# Side-chain swaps in a nanobody against Rpb8

The target is subunit Rpb8 of RNA polymerase from Microsporidia, or possibly one domain of it: MQILVDTFRLSAIDKDGKLYSNVSRAHMESTDSSLVLDYNSVLCKLESGHTVEIRILKGFNDNIECHYLMHGKVYCVDNKGSRTILKASFGGLLLIIDSPREKINSIRDKDEITLALTFM

The starting nanobody, numbered sequentially along its chain, is: QVQLQESGGGLVQAGGSLRLSCAASGRSISVLTLGWYRQAPGKERELVATIFISGDTHYADSVRGRFTIARDNAKNTVYLQMNSLNPEDTAVYYCNARELVTLDGPERFYWGQGTQVTVSS

Structure prediction before any mutation:
């Protein structure tokens, strides 16, 4: 089940410096959403100004055609009026998404998710 | 804290052109995502155009090819050039600035007061 599918533009990478040499933190934006994502910078090469399709699916799924994939768990779903903040961890790599409430389909704390990135 | 002030609205004949301006203060627009929205009487506010921090642009289908969003970081101002206007473009146009989500907090949205655009036939 798809929770979110959107096209994001990278606005910054490691803007506050790096904590680990093989992990980067990307800030991305779409027309109505934004996110912060930790990722393995050895396996995934992102550059500012690039466009990435991001898909989030409920459950673990290894059968997705994409360039970079992580399995993780939701640890926060915060509904604030018309917006939802979703937070997940992929073995300690963080994802935080702020999006319109209607774009995030049925998601609960502790749900297992698959994050898939496709570079454009 | 971001403050936005629109200007440049008014009455224009169909087929004409108009340029809206939005002056920002409080933060440099170089670190903001900027956009224009419009609201016609009896309708919901709709996105017209976005200029992302990356410099990429996005347009609603109804205005693509006729409207152009641009920014001038030196003047801290974003513009909407509107060409080939028709009566369906009549609306209050709102400037929007968006601070993106961080580890410390959610997105923040800032709106101007709006400027009326009226297109006569």
């Amino acid at each position: 089940m798809q929770i979110l599918v959107d096209t994001f533009r990278l606005s910054a990478i490691d803007k506050d410096g790096k904590l680990y040499s093989n992990v980067s933190r990307a800030h991305m934006e779409s027309t109505d959403s934004s996110l912060v994502l930790d990722y393995n910078s050895v396996l995934c090469k992102l550059e500012s100004g690039h466009t990435v399709e991001i898909r989030i699916l409920k459950g673990f799924n290894d059968n997705i055609e994409c360039h970079y994939l992580m399995h993780g768990k939701v640890y926060c779903v915060d509904n604030k009026g018309s917006r939802t903040i979703l937070k997940a961890s992929f073995g300690g790599l963080l994802l935080i998404i702020d999006s319109p409430r209607e774009k995030i389909n049925s998601i609960r704390d502790k749900d297992e998710i698959t994050l898939a990135l496709t570079f454009m | 804290q971001v403050q936005l002030q629109e200007s440049g609205g008014g009455l224009v004949q169909a087929g004409g052109s108009l340029r809206l301006s939005c002056a920002a203060s409080g933060r440099s627009i170089s670190v903001l995502t900027l956009g224009w929205y419009r609201q016609a009487p009896g309708k919901e506010r709709e996105l017209v155009a976005t200029i992302f921090i990356s410099g990429d642009t996005h347009y609603a289908d109804s205005v693509r090819g006729r409207f152009t969003i641009a920014r001038d970081n030196a003047k801290n101002t974003v513009y909407l050039q509107m060409n080939s206007l028709n009566p369906e473009d009549t609306a209050v146009y709102y400037c929007n600035a968006r601070e993106l989500v961080t580890l410390d907090g959610p997105e923040r949205f800032y709106w101007g007061q709006g400027t009326q655009v009226t297109v006569s036939s």

None of these binders has been made or tested; all structures and binding effects are predictions.

## Trial 1

Is the target predicted to be bound less tightly after T33→I/F109→I? Yes, far less tightly, so the starting design remains the template, the design to beat.

T33 in CDR1 hydrogen-bonds to target E29, while F109 in CDR3 rests on target R83. Isoleucine offers neither a hydroxyl nor a flat ring. Either loss could matter, but the variant has no reliable pose.

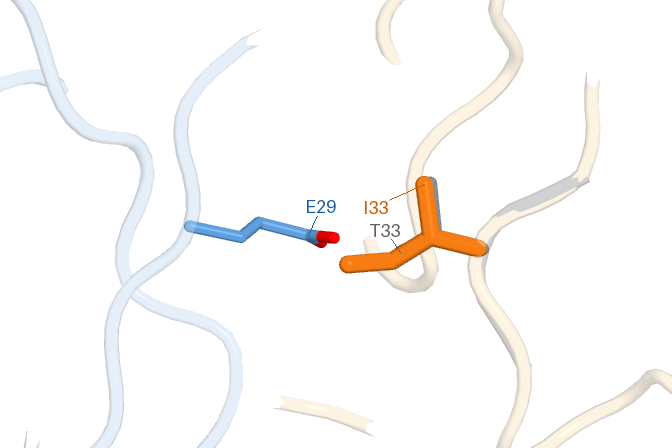
T33→I is overlaid on the template's pose near target E29, with the old side chain gray, the new one orange and target residues blue. Throughout, dashed lines are the polar contacts of just the one model drawn; only those that persist from model to model count as bonds in the text.

## Trial 2

Compare S54→M/P106→Y with the template: which is modelled to bind more tightly? The template is.

S54 in CDR2 only grazes the target around R9, and P106 in CDR3 lies against target I85. Both replacements add bulk, and losing proline may loosen the loop, though the variant's placement is uncertain.

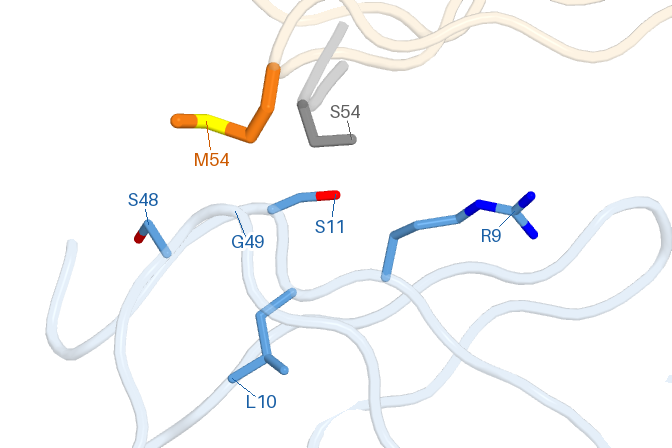
S54→M is shown with target R9, L10, S11 and G49.

## Trial 3

Would you expect S54→D/L100→G to push affinity up or down? Sharply up, by prediction, and this variant becomes the template.

Where serine hardly reached, D54 packs against target R9, bringing a complementary charge. In CDR3, G100 largely gives up leucine's contacts with target E29 and S34, and binder I53 also lets go of E29. Glycine may help the loop settle, but neither swap can be credited alone.

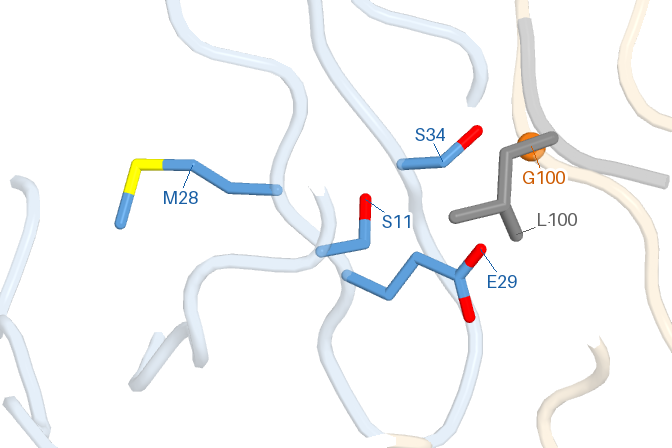
L100→G is shown with target S11, M28, E29 and S34.

## Trial 4

Does G100→L/P106→L weaken predicted binding? Yes, greatly, and no convincing pose emerges.

In the template, G100 skims target E29 and S34, and P106 skims target I85 and D98. Their value may lie in shaping CDR3. The starting design docked with L100, so that leucine alone need not prevent a fit.

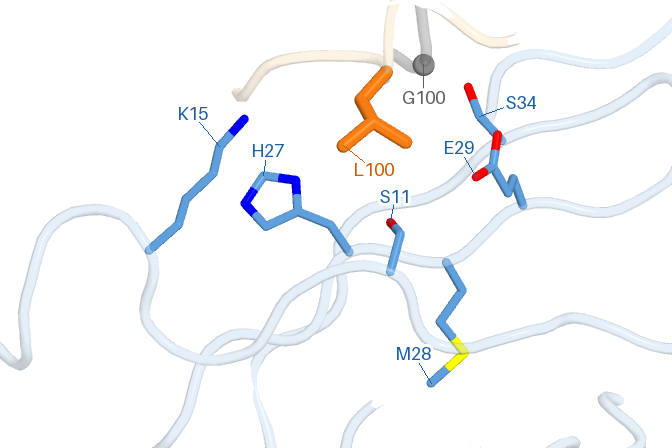
G100→L is shown with target H27, E29 and S34.

## Trial 5

Which should hold the target more tightly, R98→L/G100→K or the template? The template, by a wide computed margin.

R98 in CDR3 hydrogen-bonds to the backbone of target S30, T31 and S33, which leucine's side chain cannot do. Lysine also puts a long, charged chain where glycine has none. The model cannot place the variant securely.

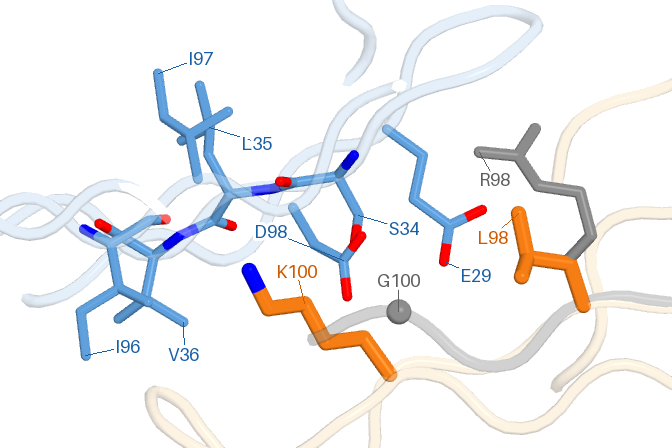
R98→L/G100→K is overlaid on the template's pose near target E29, S34 and D98.

## Trial 6

What is your guess for G100→H/F109→E: higher affinity or lower? The prediction is much lower, with no dependable pose.

Histidine may crowd the space beside target E29 and S34. Glutamate could in principle pair with target R83, where F109 sits, but it might also be repelled by nearby target D98.

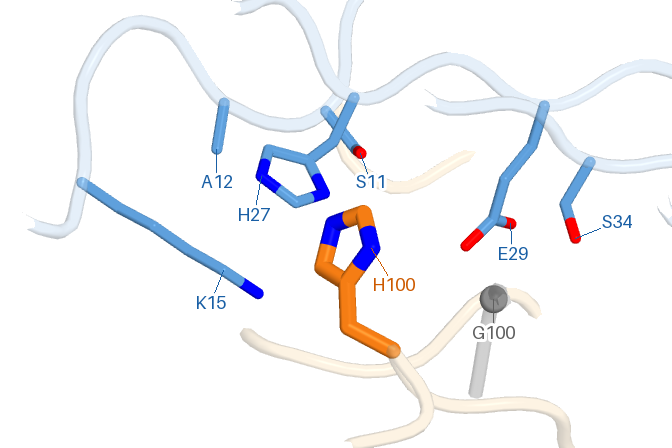
G100→H is overlaid on the template's pose near target H27, E29 and S34.

## Trial 7

Will the modelled grip be looser after F52→M/V101→A? Yes, much looser, and the docking is doubtful.

F52 in CDR2 covers target R9, E29, S30 and T31. V101 in CDR3 packs against target S34, L35 and D98, and its backbone hydrogen-bonds to S34. Alanine could keep that bond, so the likelier cost is poorer packing at one or both sites.

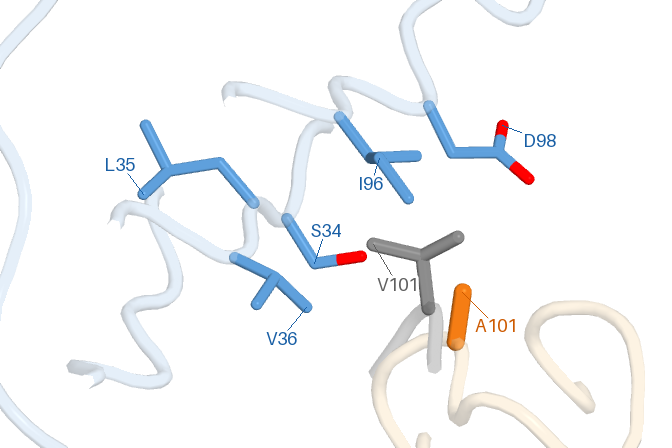
V101→A is overlaid on the template's pose near target S34, L35 and D98.

## Trial 8

Set T102→I beside the template: which has the stronger predicted binding? The template, by far.

T102 in CDR3 just brushes target V36, yet this lone swap leaves no credible pose. The contacts do not explain why; the loop may need threonine's hydroxyl or smaller size.

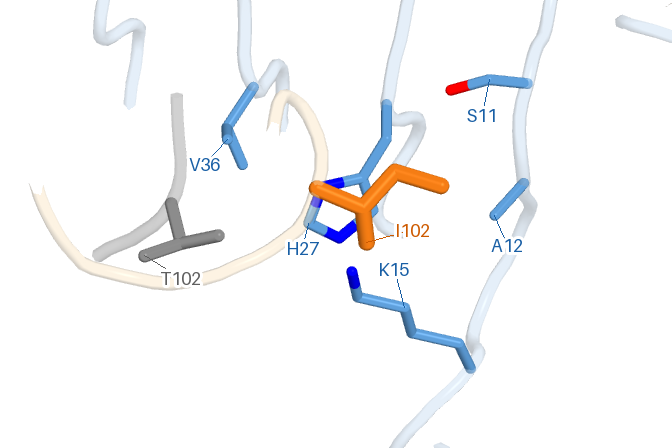
T102→I is overlaid on the template's pose near target H27 and V36.

## Trial 9

Which way do you think R98→H/L103→Q moves affinity? Steeply down in the model, with the pose unresolved.

Histidine is probably too short to reproduce R98's bonds to the target backbone. L103 in CDR3 lies against target R25 and I96, where polar glutamine may be a poorer partner.

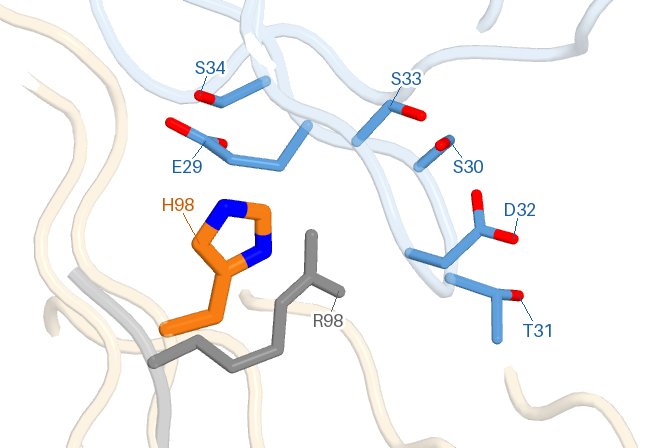
R98→H is shown with target residues E29 through S34.

## Trial 10

Is the target expected to be held less tightly after F109→H? No, more tightly, and the swap joins the template.

Phenylalanine packed on target R83, whereas H109 makes no lasting target contact. Elsewhere, binder R98 gains a salt bridge to target E29 and binder E107 engages target S34 more closely, while framework L47 leaves target T31. The benefit therefore seems indirect, perhaps a reseating of CDR3.

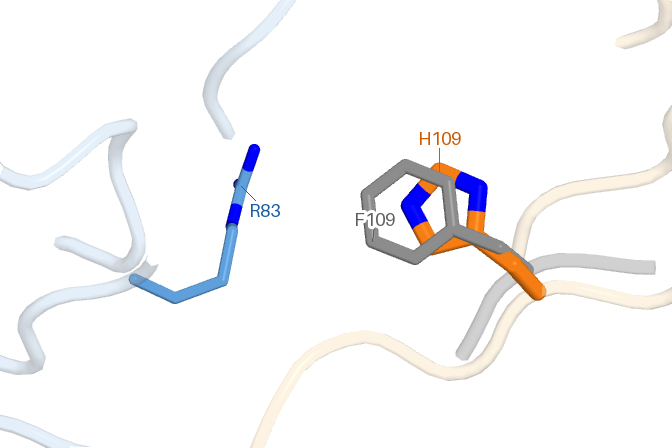
F109→H is shown with target R83.

## Trial 11

Between D54→R/V101→A and the template, which is the tighter binder in the model? The template, easily.

D54 lies against target R9, so arginine there would bring like charges together. Alanine also trims the valine that touches target S34, L35, I96 and D98. Both are plausible costs, though the variant's position is unclear.

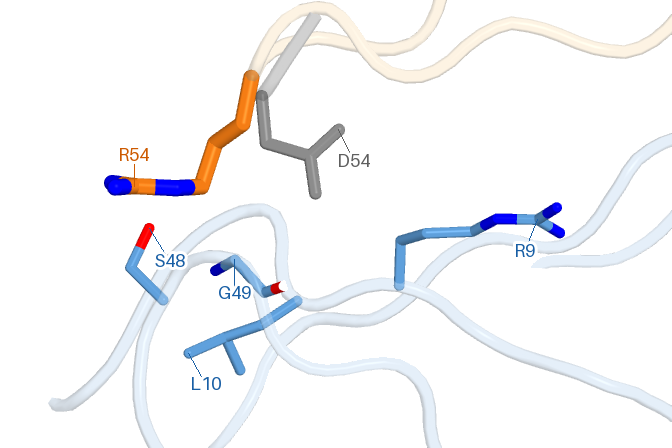
D54→R is overlaid on the template's pose near target R9, L10 and G49.

## Trial 12

Would you say R98→L/G100→S raises or lowers affinity? It lowers predicted affinity drastically and yields no trustworthy pose.

Leucine can keep neither R98's salt bridge to target E29 nor its bond to the backbone of target S30. Serine is a modest addition at 100, which casts suspicion on the missing arginine without isolating it.

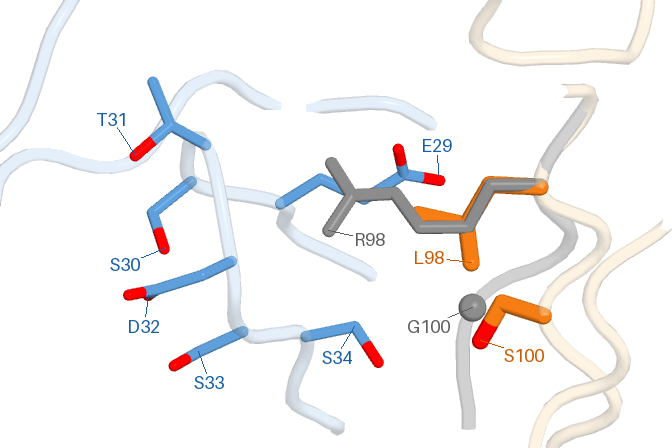
R98→L/G100→S is overlaid on the template's pose near target residues E29 through S34.

## Trial 13

Does computed binding weaken with I53→R/T102→M? Yes, severely, and the variant finds no clear placement.

I53 in CDR2 leans on target S11, and arginine would add positive charge near target R9. Methionine lengthens a residue that only skirts target V36 and I96, and, like isoleucine earlier, removes its hydroxyl.

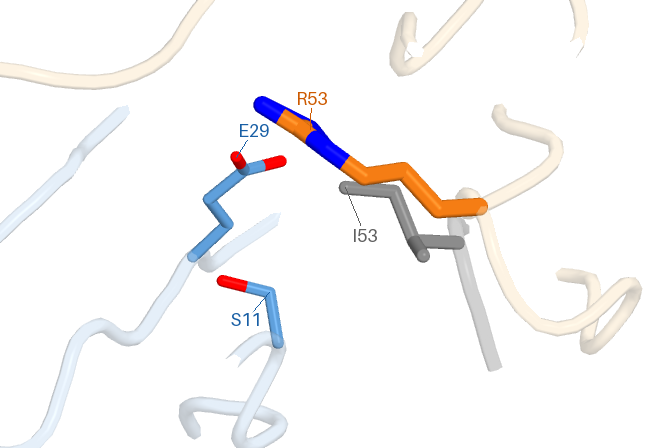
I53→R is shown with target S11 and E29.

## Trial 14

Weigh F52→G/D56→K against the template: which is predicted to bind better? The template, by a long way.

Glycine removes the ring spanning target R9 and E29 through T31. Lysine reverses the charge of D56, a CDR2 residue salt-bridged to R9. Lost packing and repulsion may both contribute, but the variant's pose is unreliable.

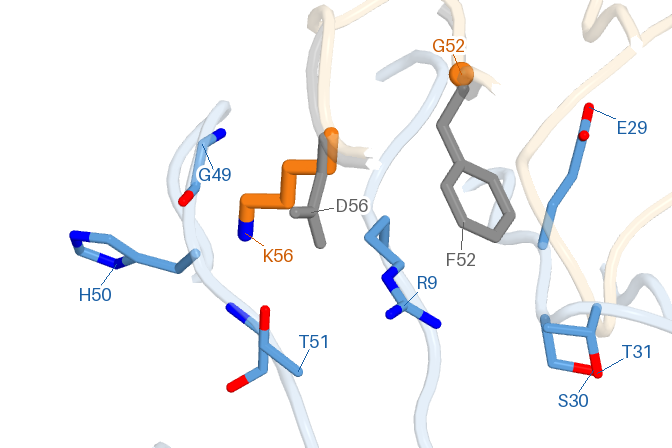
F52→G/D56→K is overlaid on the template's pose near target R9, E29, S30 and T31.

## Trial 15

How about F52→N: does affinity rise or fall? It is computed to fall a long way, with no secure docking.

This swap isolates position 52. Small, polar asparagine probably cannot cover target R9, E29, S30 and T31 as a broad aromatic face does, a reading consistent with the methionine and glycine variants.

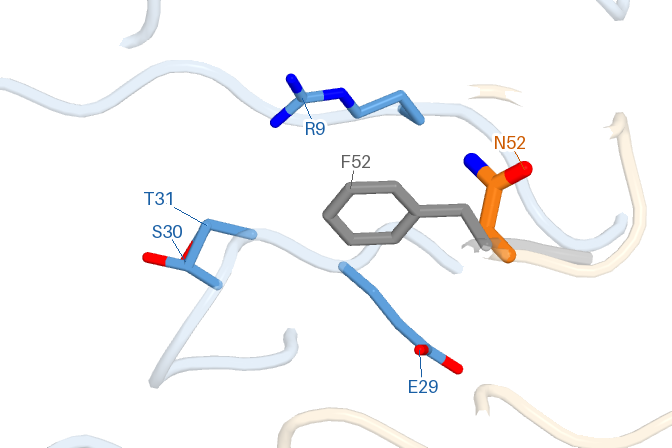
F52→N is overlaid on the template's pose near target R9, E29, S30 and T31.

## Trial 16

Should the target be bound less tightly after D56→A/E107→A? No, it is predicted to be bound more tightly, and both swaps enter the template.

A56 still packs on target R9, which now forms its salt bridge with binder D54. In CDR3, A107 surrenders glutamate's bonds to target S34 and R83 but keeps its packing and backbone hydrogen bond with target D98. Removing a negative charge beside D98 may outweigh those losses, although the swaps are not tested separately.

Meanwhile, binder L47 regains target T31, binder R98 packs on target D32, and binder T33 loses its hydrogen bond to target E29.

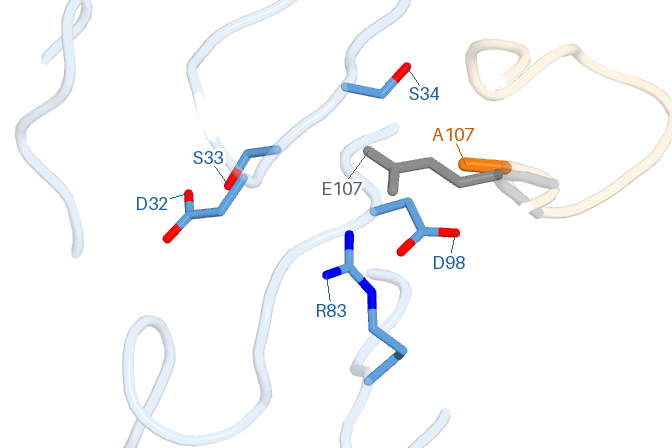
E107→A is shown with target S34, R83 and D98.

## Trial 17

Of T50→D/V101→T and the template, which binds more tightly by prediction? The template, by a large margin.

T50 in CDR2 scarcely meets target T31, and aspartate could leave an unpaired charge there. Threonine keeps valine's shape but brings a hydroxyl toward hydrophobic target L35. Without a dependable pose, both explanations are tentative.

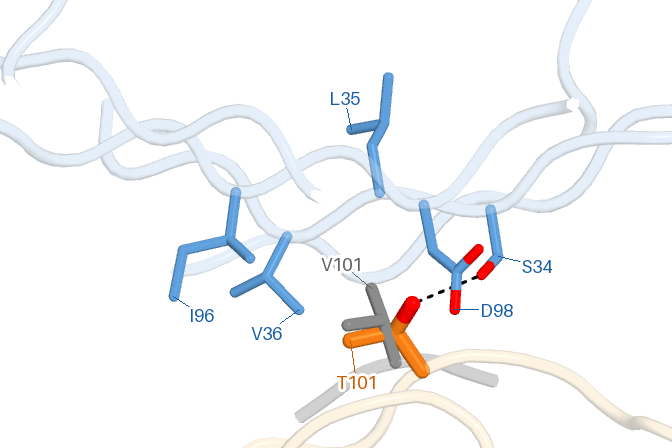
V101→T is shown with target S34, L35, V36 and D98.

## Trial 18

In your view, does R98→K/V101→P send affinity up or down? Far down in the model, and the docking is uncertain.

Lysine keeps the charge that pairs with target E29 but lacks arginine's forked tip for bonding along the target backbone. Proline has no backbone NH and could disrupt V101's hydrogen bond to target S34.

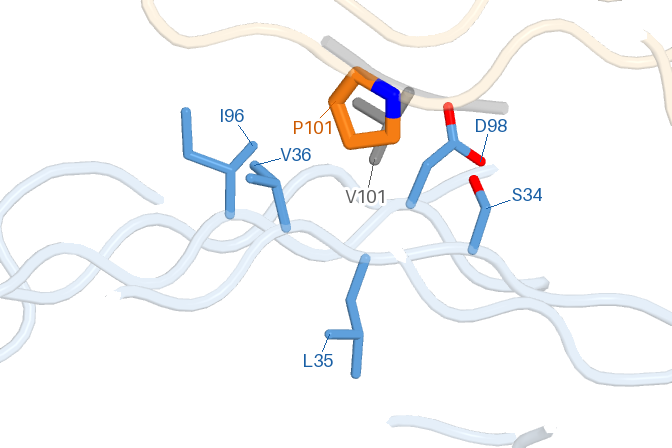
V101→P is shown with target S34, L35, V36 and D98.

## What this target wants

The best design carries S54→D/D56→A/L100→G/E107→A/F109→H. Its interface is confidently modelled, and it is predicted to bind far better than the start.

Its sequence is: QVQLQESGGGLVQAGGSLRLSCAASGRSISVLTLGWYRQAPGKERELVATIFIDGATHYADSVRGRFTIARDNAKNTVYLQMNSLNPEDTAVYYCNAREGVTLDGPARHYWGQGTQVTVSS

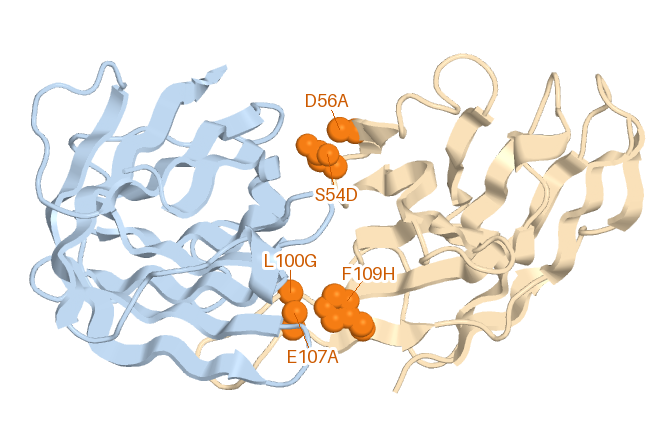
The final complex shows the target in pale blue, the binder in pale orange and the changed side chains as orange spheres.

In CDR2, the predictions favor aromatic F52 across target R9 and E29 through T31, with acidic D54 and small A56 beside R9. Binder L47 and H58 add packing on target T31.

In CDR3, they favor R98 for pairing with target E29 and bonding to the neighboring backbone. Nonpolar V101, L103 and P106 lie along the target's strands at L35, I96 and I85, respectively, while the backbones of V101 and A107 bond to target S34 and D98. Glycine at 100, threonine at 102 and histidine at 109 are favored despite little direct contact.

The predictions argue against shrinking F52, replacing R98 or V101, enlarging positions 100 and 102, and placing positive charge near target R9 or negative charge beside target D98. Only the preferences at 52, 102 and 109 rest on single swaps; the other cautions are inferred from pairs.